# Mutating a minibinder against a Terasakiella anti-sigma factor antagonist

The target was an anti-sigma factor antagonist from Terasakiella, possibly a single domain of the protein. Its binding site was largely helical, with the small residues A56 and G59 and the hydrophobic L58, M62, I90 and F96 bordered by charged E66, R86 and R92. A 64-residue minibinder met this surface mainly through its first two helices. All structures here were modelled, and every effect on binding is a prediction drawn from them, not a measurement.

Target sequence: MDISVREQGDECIVYISGKISFLDHDLFKEMIENMASSKAKTCILDLFDCTQLDSAGLGFFMHAHESFKQHEIELHVRNAHDHVERLLNIARFKDFMSINQLPAEEHLKHF

Starting binder: SNLTPVQRFRPAVEAAASGAQDEIDKGEMTLQEARDLIRGFAEATGMPAKYRDPIVAEIVAKLN

The predicted pose of the binder on its target:
Amino acid sequence: MDISVREQGDECIVYISGKISFLDHDLFKEMIENMASSKAKTCILDLFDCTQLDSAGLGFFMHAHESFKQHEIELHVRNAHDHVERLLNIARFKDFMSINQLPAEEHLKHF
Amino acid sequence: SNLTPVQRFRPAVEAAASGAQDEIDKGEMTLQEARDLIRGFAEATGMPAKYRDPIVAEIVAKLN
Repeated sequence: MDISVREQGDECIVYISGKISFLDHDLFKEMIENMASSKAKTCILDLFDCTQLDSAGLGFFMHAHESFKQHEIELHVRNAHDHVERLLNIARFKDFMSINQLPAEEHLKHF
Repeated sequence: SNLTPVQRFRPAVEAAASGAQDEIDKGEMTLQEARDLIRGFAEATGMPAKYRDPIVAEIVAKLN
């Protein structure tokens, strides 16, 4: 997994590329901790370049949800597609966080 | 929030198990794949093992 972070006012956009797996635990935990200690009010996880997600990745996203909720940071997941979108749907993550509710045009402009 | 970490994570693990059970029922996931999904998910939430393990064992035991 590779990550890139962009700050836009109170919004922080985390671009995730490649495969999210159990090997990414420390990197994902560090991102969560950095966000929780920031002044951000909104965190967007952009998964446009994310191709795979396993069960550990579901846990990372739920950990992010709980940590950001505790720090009053809104969490939004955008551009989840194919296998990644399917796994999030199986796990019923829309019950807990915003998934793919942001305008698609905004996501494409990231390119 | 007045909820403990365990109280917040348990509903998420239960929801994932319900979705995995639906996949088992459709023949799109095996029982072992569903158990592995739930264990891996719960392990990665950051919940301490002494609270996580009984919850996971209970939820996984309900998968059929």

Each trial mutated the best design so far and was compared with it.

## Trial 1: A16→V

In the binder's first helix, A16 rested against target A91. With valine, predicted affinity fell. V16 still met A91, but binder M29 lost target I90, suggesting that the branched side chain shifted a close fit.

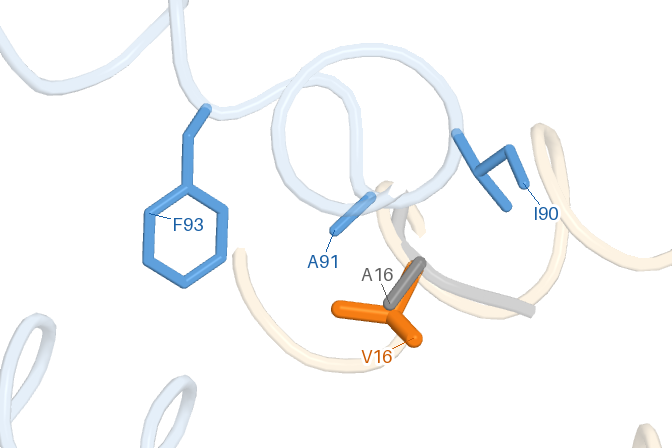
A16→V near target I90, A91 and F93, with the old side chain gray, the new one orange and target residues blue. In every panel, a dashed line is a polar contact in that particular model; the text counts only contacts that most of the models share.

## Trial 2: D36→N

D36, in the binder's second helix, only grazed target S55. Removing its charge left computed binding about level. Asparagine was equally peripheral, so the charge probably mattered little.

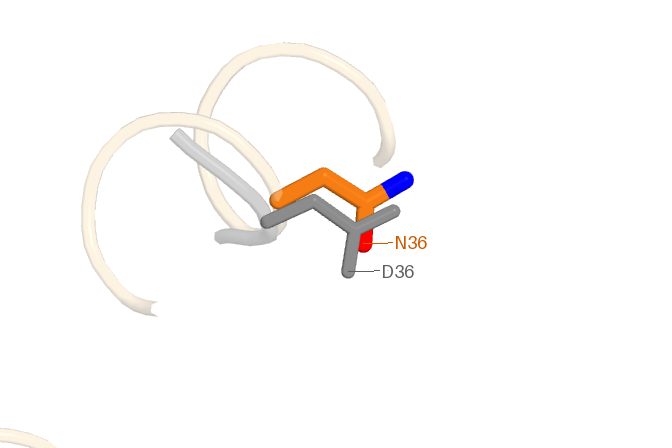
D36→N, with no target residue near enough to draw.

## Trial 3: A15→W

A15, in the first helix, lay against target R92 and F96. Predicted affinity fell sharply with tryptophan. W15 retained these neighbours, but binder A12 lost F96, as though the bulky ring had wedged the surfaces apart.

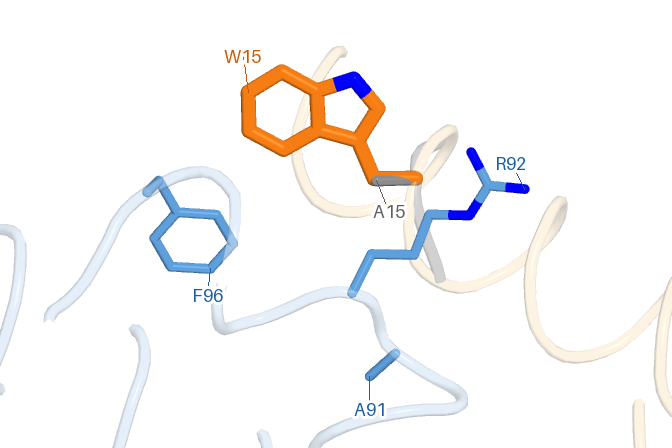
A15→W beside target A91, R92 and F96.

## Trial 4: A12→V

A turn earlier, A12 contacted target M62 and F96. Valine was expected neither to help nor to hurt. It kept the same partners, apparently fitting without adding anything useful.

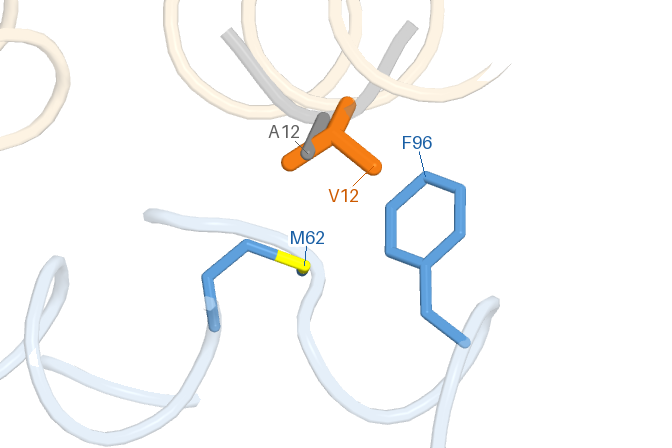
A12→V beside target M62 and F96.

## Trial 5: A15→Q

Glutamine replaced the alanine facing target R92 and F96, and computed binding went down. Q15 kept R92 and hydrogen-bonded to target D95, but left F96. Together with the tryptophan result, this suggested a preference for a compact side chain.

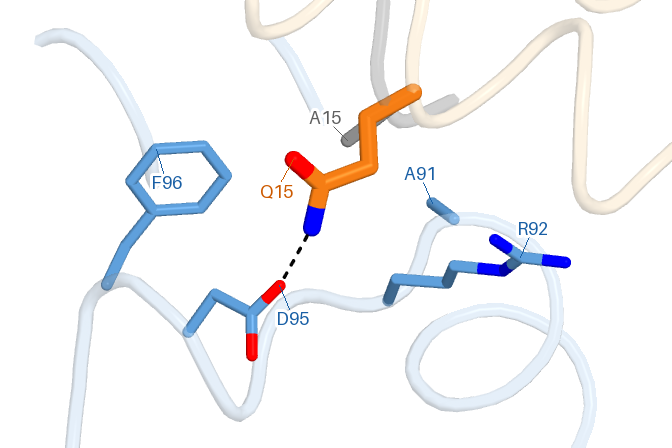
A15→Q among target A91, R92, D95 and F96.

## Trial 6: L37→F

L37, in the second helix, touched target S55. Phenylalanine left predicted affinity essentially unchanged. F37 additionally reached target L58 and I90 and made a backbone hydrogen bond to S55, while binder S18 hydrogen-bonded to target R92. Binder M29 lost I90, however, which may have offset the gains.

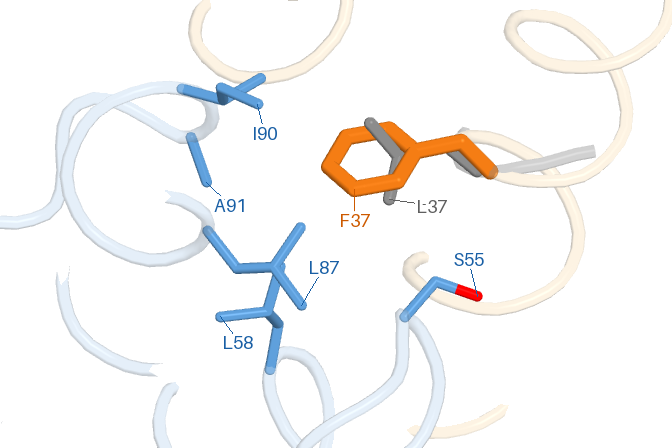
L37→F among target S55, L58, L87, I90 and A91.

## Trial 7: L37→M

The same leucine beside target S55 became methionine. Predicted affinity rose, and the mutation was carried forward. M37 spanned target S55, L58, I90 and A91, and the S18 hydrogen bond appeared again. The flexible chain probably reached this hydrophobic patch better than leucine, without the crowding of a rigid ring.

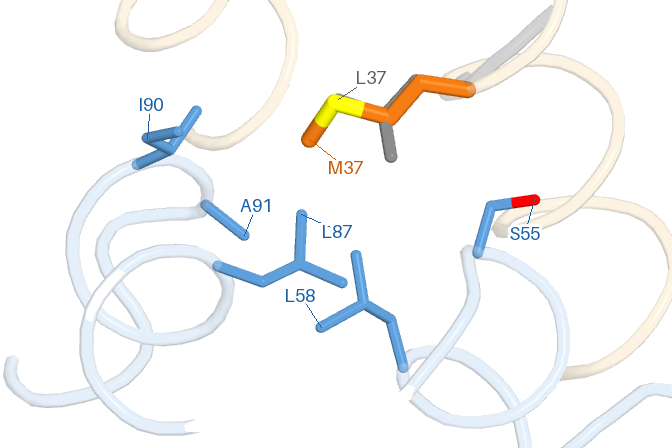
L37→M among target S55, L58, L87, I90 and A91.

## Trial 8: S18→E

S18, in the first helix, now hydrogen-bonded to target R92. Computed binding hardly moved with glutamate, and serine stayed. E18 formed a salt bridge to R92, perhaps merely trading one polar interaction for another.

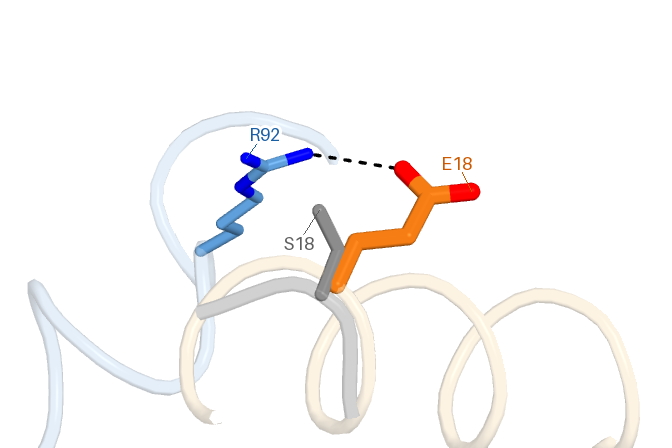
S18→E beside target R92.

## Trial 9: F41→L and A44→F

In the second helix, F41 contacted target L58, G59, M62 and F93, while A44 faced target A56, G59 and F60. Computed binding went up with the pair, which became the best design so far.

L41 retained L58 and M62 and formed a backbone-to-backbone hydrogen bond with target S55. F44 kept alanine's partners and extended to target F22 and H25. Elsewhere, binder P5 gained target E66, while binder A15 lost target F96 and binder M37 lost S55. The small A56 and G59 plausibly left room for a ring to reach aromatic neighbours, although neither mutation was tested alone.

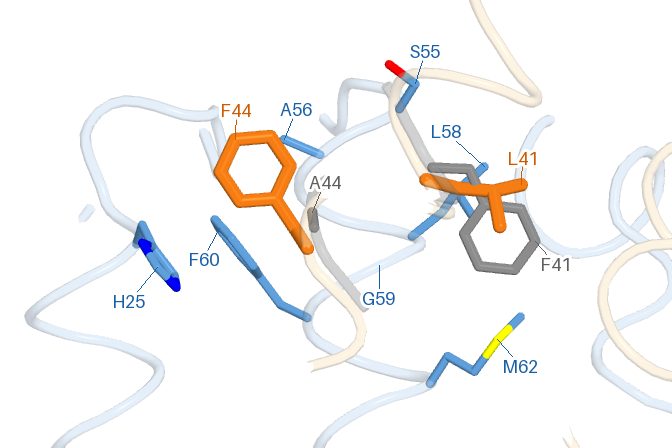
F41→L and A44→F against target H25, S55, A56, L58, G59, F60 and M62.

## Trial 10: P5→L and F44→I

P5, early in the first helix, touched target E66, and F44 covered the patch around target F22, H25 and F60. These mutations were expected to hurt badly. L5 had no lasting contact, I44 retained only target G59, and binder R8 lost target K69. Isoleucine probably lacked the ring's reach, though losing proline may also have mattered.

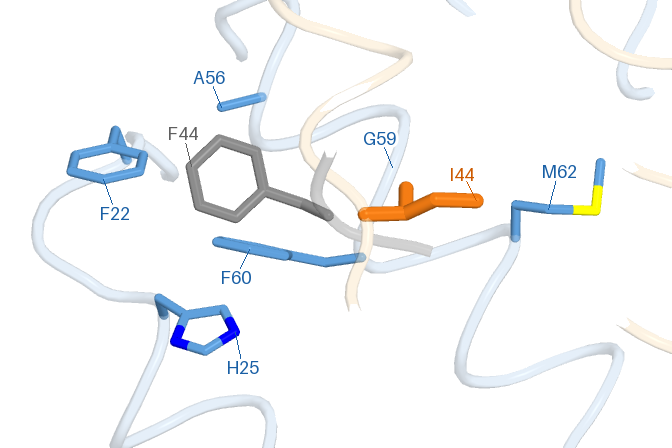
F44→I near target F22, H25, A56, G59, F60 and M62.

## Trial 11: R8→L and A15→G

In the first helix, R8 formed a salt bridge with target E66 and touched K69, while A15 lay on target R92. Predicted affinity fell. L8 touched E66 and K69 but could not pair charges, and G15 only brushed target A91 and R92. Either loss could have been responsible, as could glycine's tendency to loosen helices.

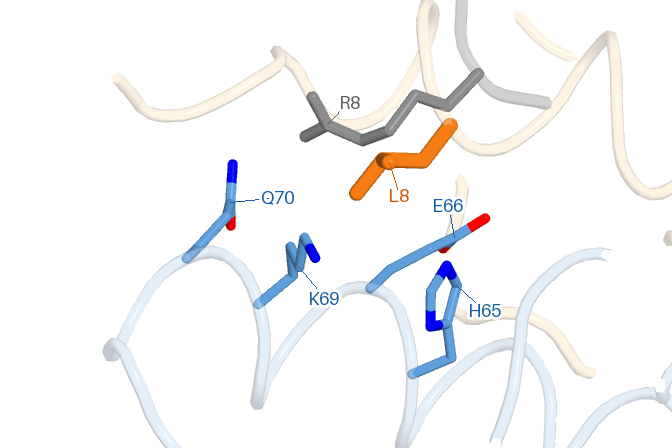
R8→L near target H65, E66, K69 and Q70.

## Trial 12: D36→S and F44→L

D36 lay at the fringe of target S55, and F44 on the aromatic patch. Computed binding went down steeply. S36 remained marginal, while L44 kept target F22, H25, A56 and F60 but lost G59. Since position 36 had tolerated asparagine, removal of the flat ring was the likelier cause, though it was not isolated.

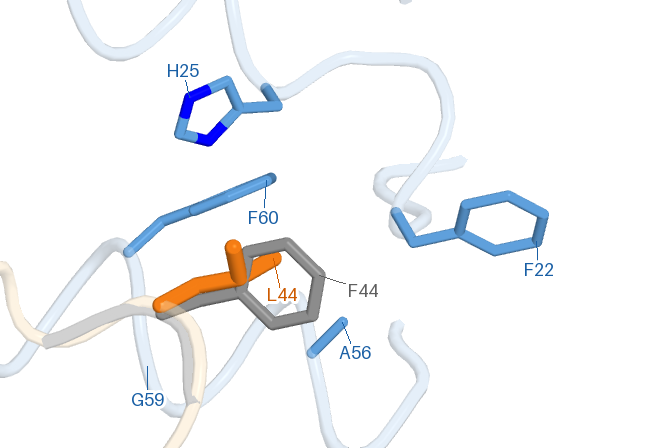
F44→L near target F22, H25, A56, G59 and F60.

## Trial 13: A16→L and G46→H

A16 touched target A91, and G46, in a binder loop, skimmed target H63. A large fall in predicted affinity followed. L16 kept A91 and H46 settled against H63, so these contacts did not explain it. Crowding at 16 would agree with the valine trial, but the loop may also have needed glycine's flexibility.

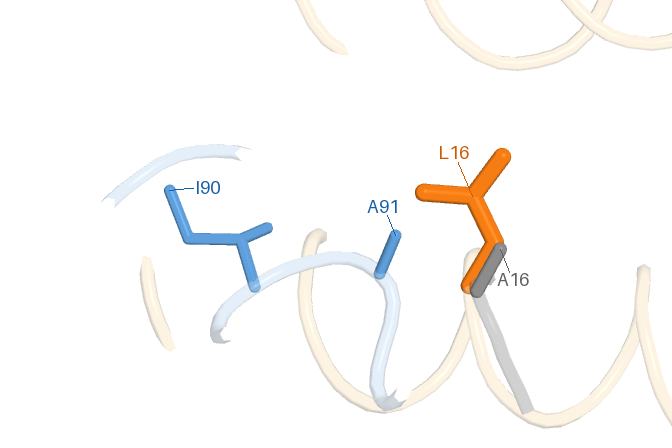
A16→L beside target I90 and A91.

## Trial 14: E23→Q and L41→W

E23, in the first helix, formed a salt bridge with target R86 and touched I90, while L41 met target S55, L58 and M62. The pair was expected to hurt considerably. Q23 kept I90 but lost the bridge. W41 kept leucine's contacts, yet binder A12 lost M62. Lost charge, excess bulk or both could have been responsible.

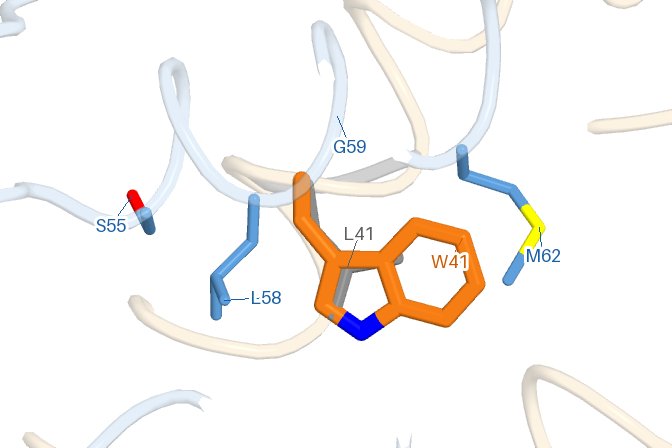
L41→W among target S55, L58, G59 and M62.

## Trial 15: M37→L and T45→R

M37 contacted target L58, I90 and A91, and the binder's loop residue T45 touched target M62. Computed binding dropped markedly. R45 added a salt bridge to target E66, but L37 reached only target S55 and L58. This fitted methionine's earlier advantage, although arginine may have carried its own cost.

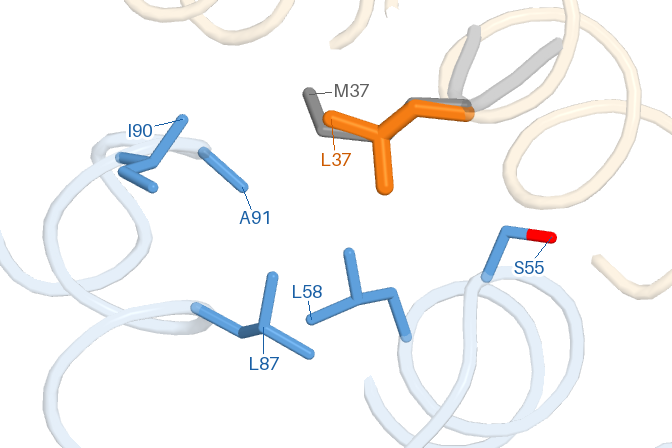
M37→L among target S55, L58, L87, I90 and A91.

## Trial 16: M37→S

Serine replaced the methionine lying across target L58, I90 and A91. Predicted affinity fell greatly, and the binder could no longer be placed reliably. A short polar side chain presumably left this hydrophobic patch unfilled.

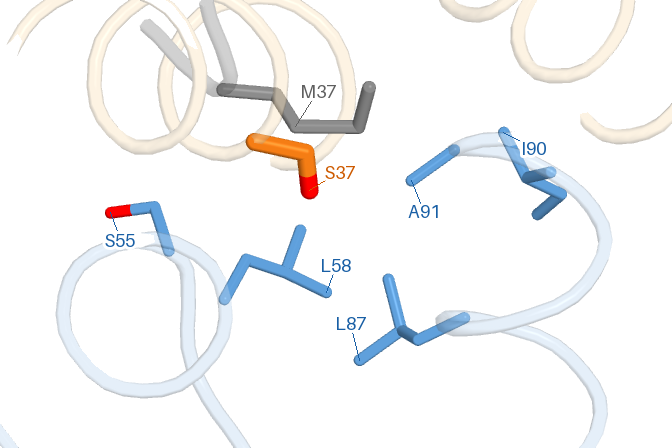
M37→S with target S55, L58, L87, I90 and A91.

## Trial 17: E28→Q

E28, in a binder loop, formed a salt bridge with target R86. Computed binding held roughly steady with glutamine, and glutamate was retained. Q28 scarcely reached R86, suggesting that this bridge was dispensable, perhaps because binder E23 also paired with that arginine.

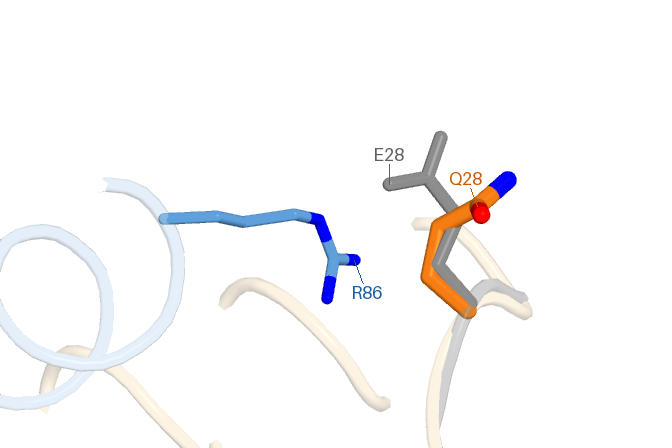
E28→Q beside target R86.

## The final design

The best design overall came from trial 9 and carried L37→M, F41→L and A44→F. Its predicted affinity was far above the starting binder's, and its interface was modelled with confidence.

Final binder: SNLTPVQRFRPAVEAAASGAQDEIDKGEMTLQEARDMIRGLAEFTGMPAKYRDPIVAEIVAKLN

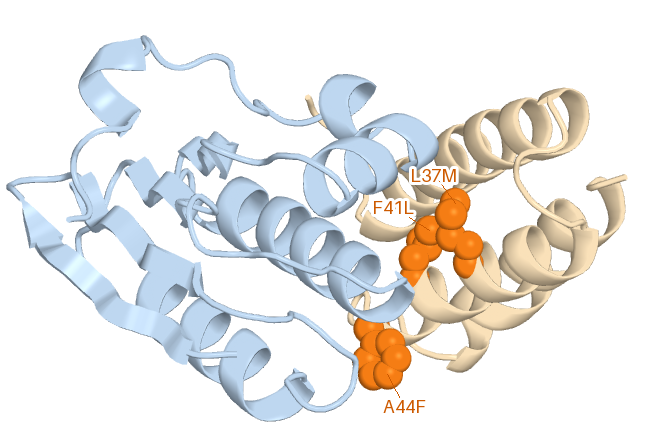
The final complex, with the target pale blue, the binder pale orange and the mutated side chains as orange spheres.

## What the target wants from a binder

The predictions favored a hydrophobic face on the binder's second helix. Position 37 was best served by flexible methionine, reaching target L58, I90 and A91, and poorly by serine. Leucine at 41, against target L58 and M62, was favored together with phenylalanine at 44, lying over target G59 toward F22, H25 and F60. Designs with aliphatic residues at 44 or tryptophan at 41 fared much worse, always alongside another mutation.

On the first helix, the predictions favored alanine at 15 and 16, facing target R92 and A91, and argued against anything bulkier. Position 12 accepted alanine or valine. Binder R8, D22 and E23 paired with target E66, R92 and R86, respectively, and seem worth keeping, though their separate contributions were not established. Charge at binder positions 18, 28 and 36 made little computed difference, so the predictions favored a close hydrophobic fit over extra salt bridges.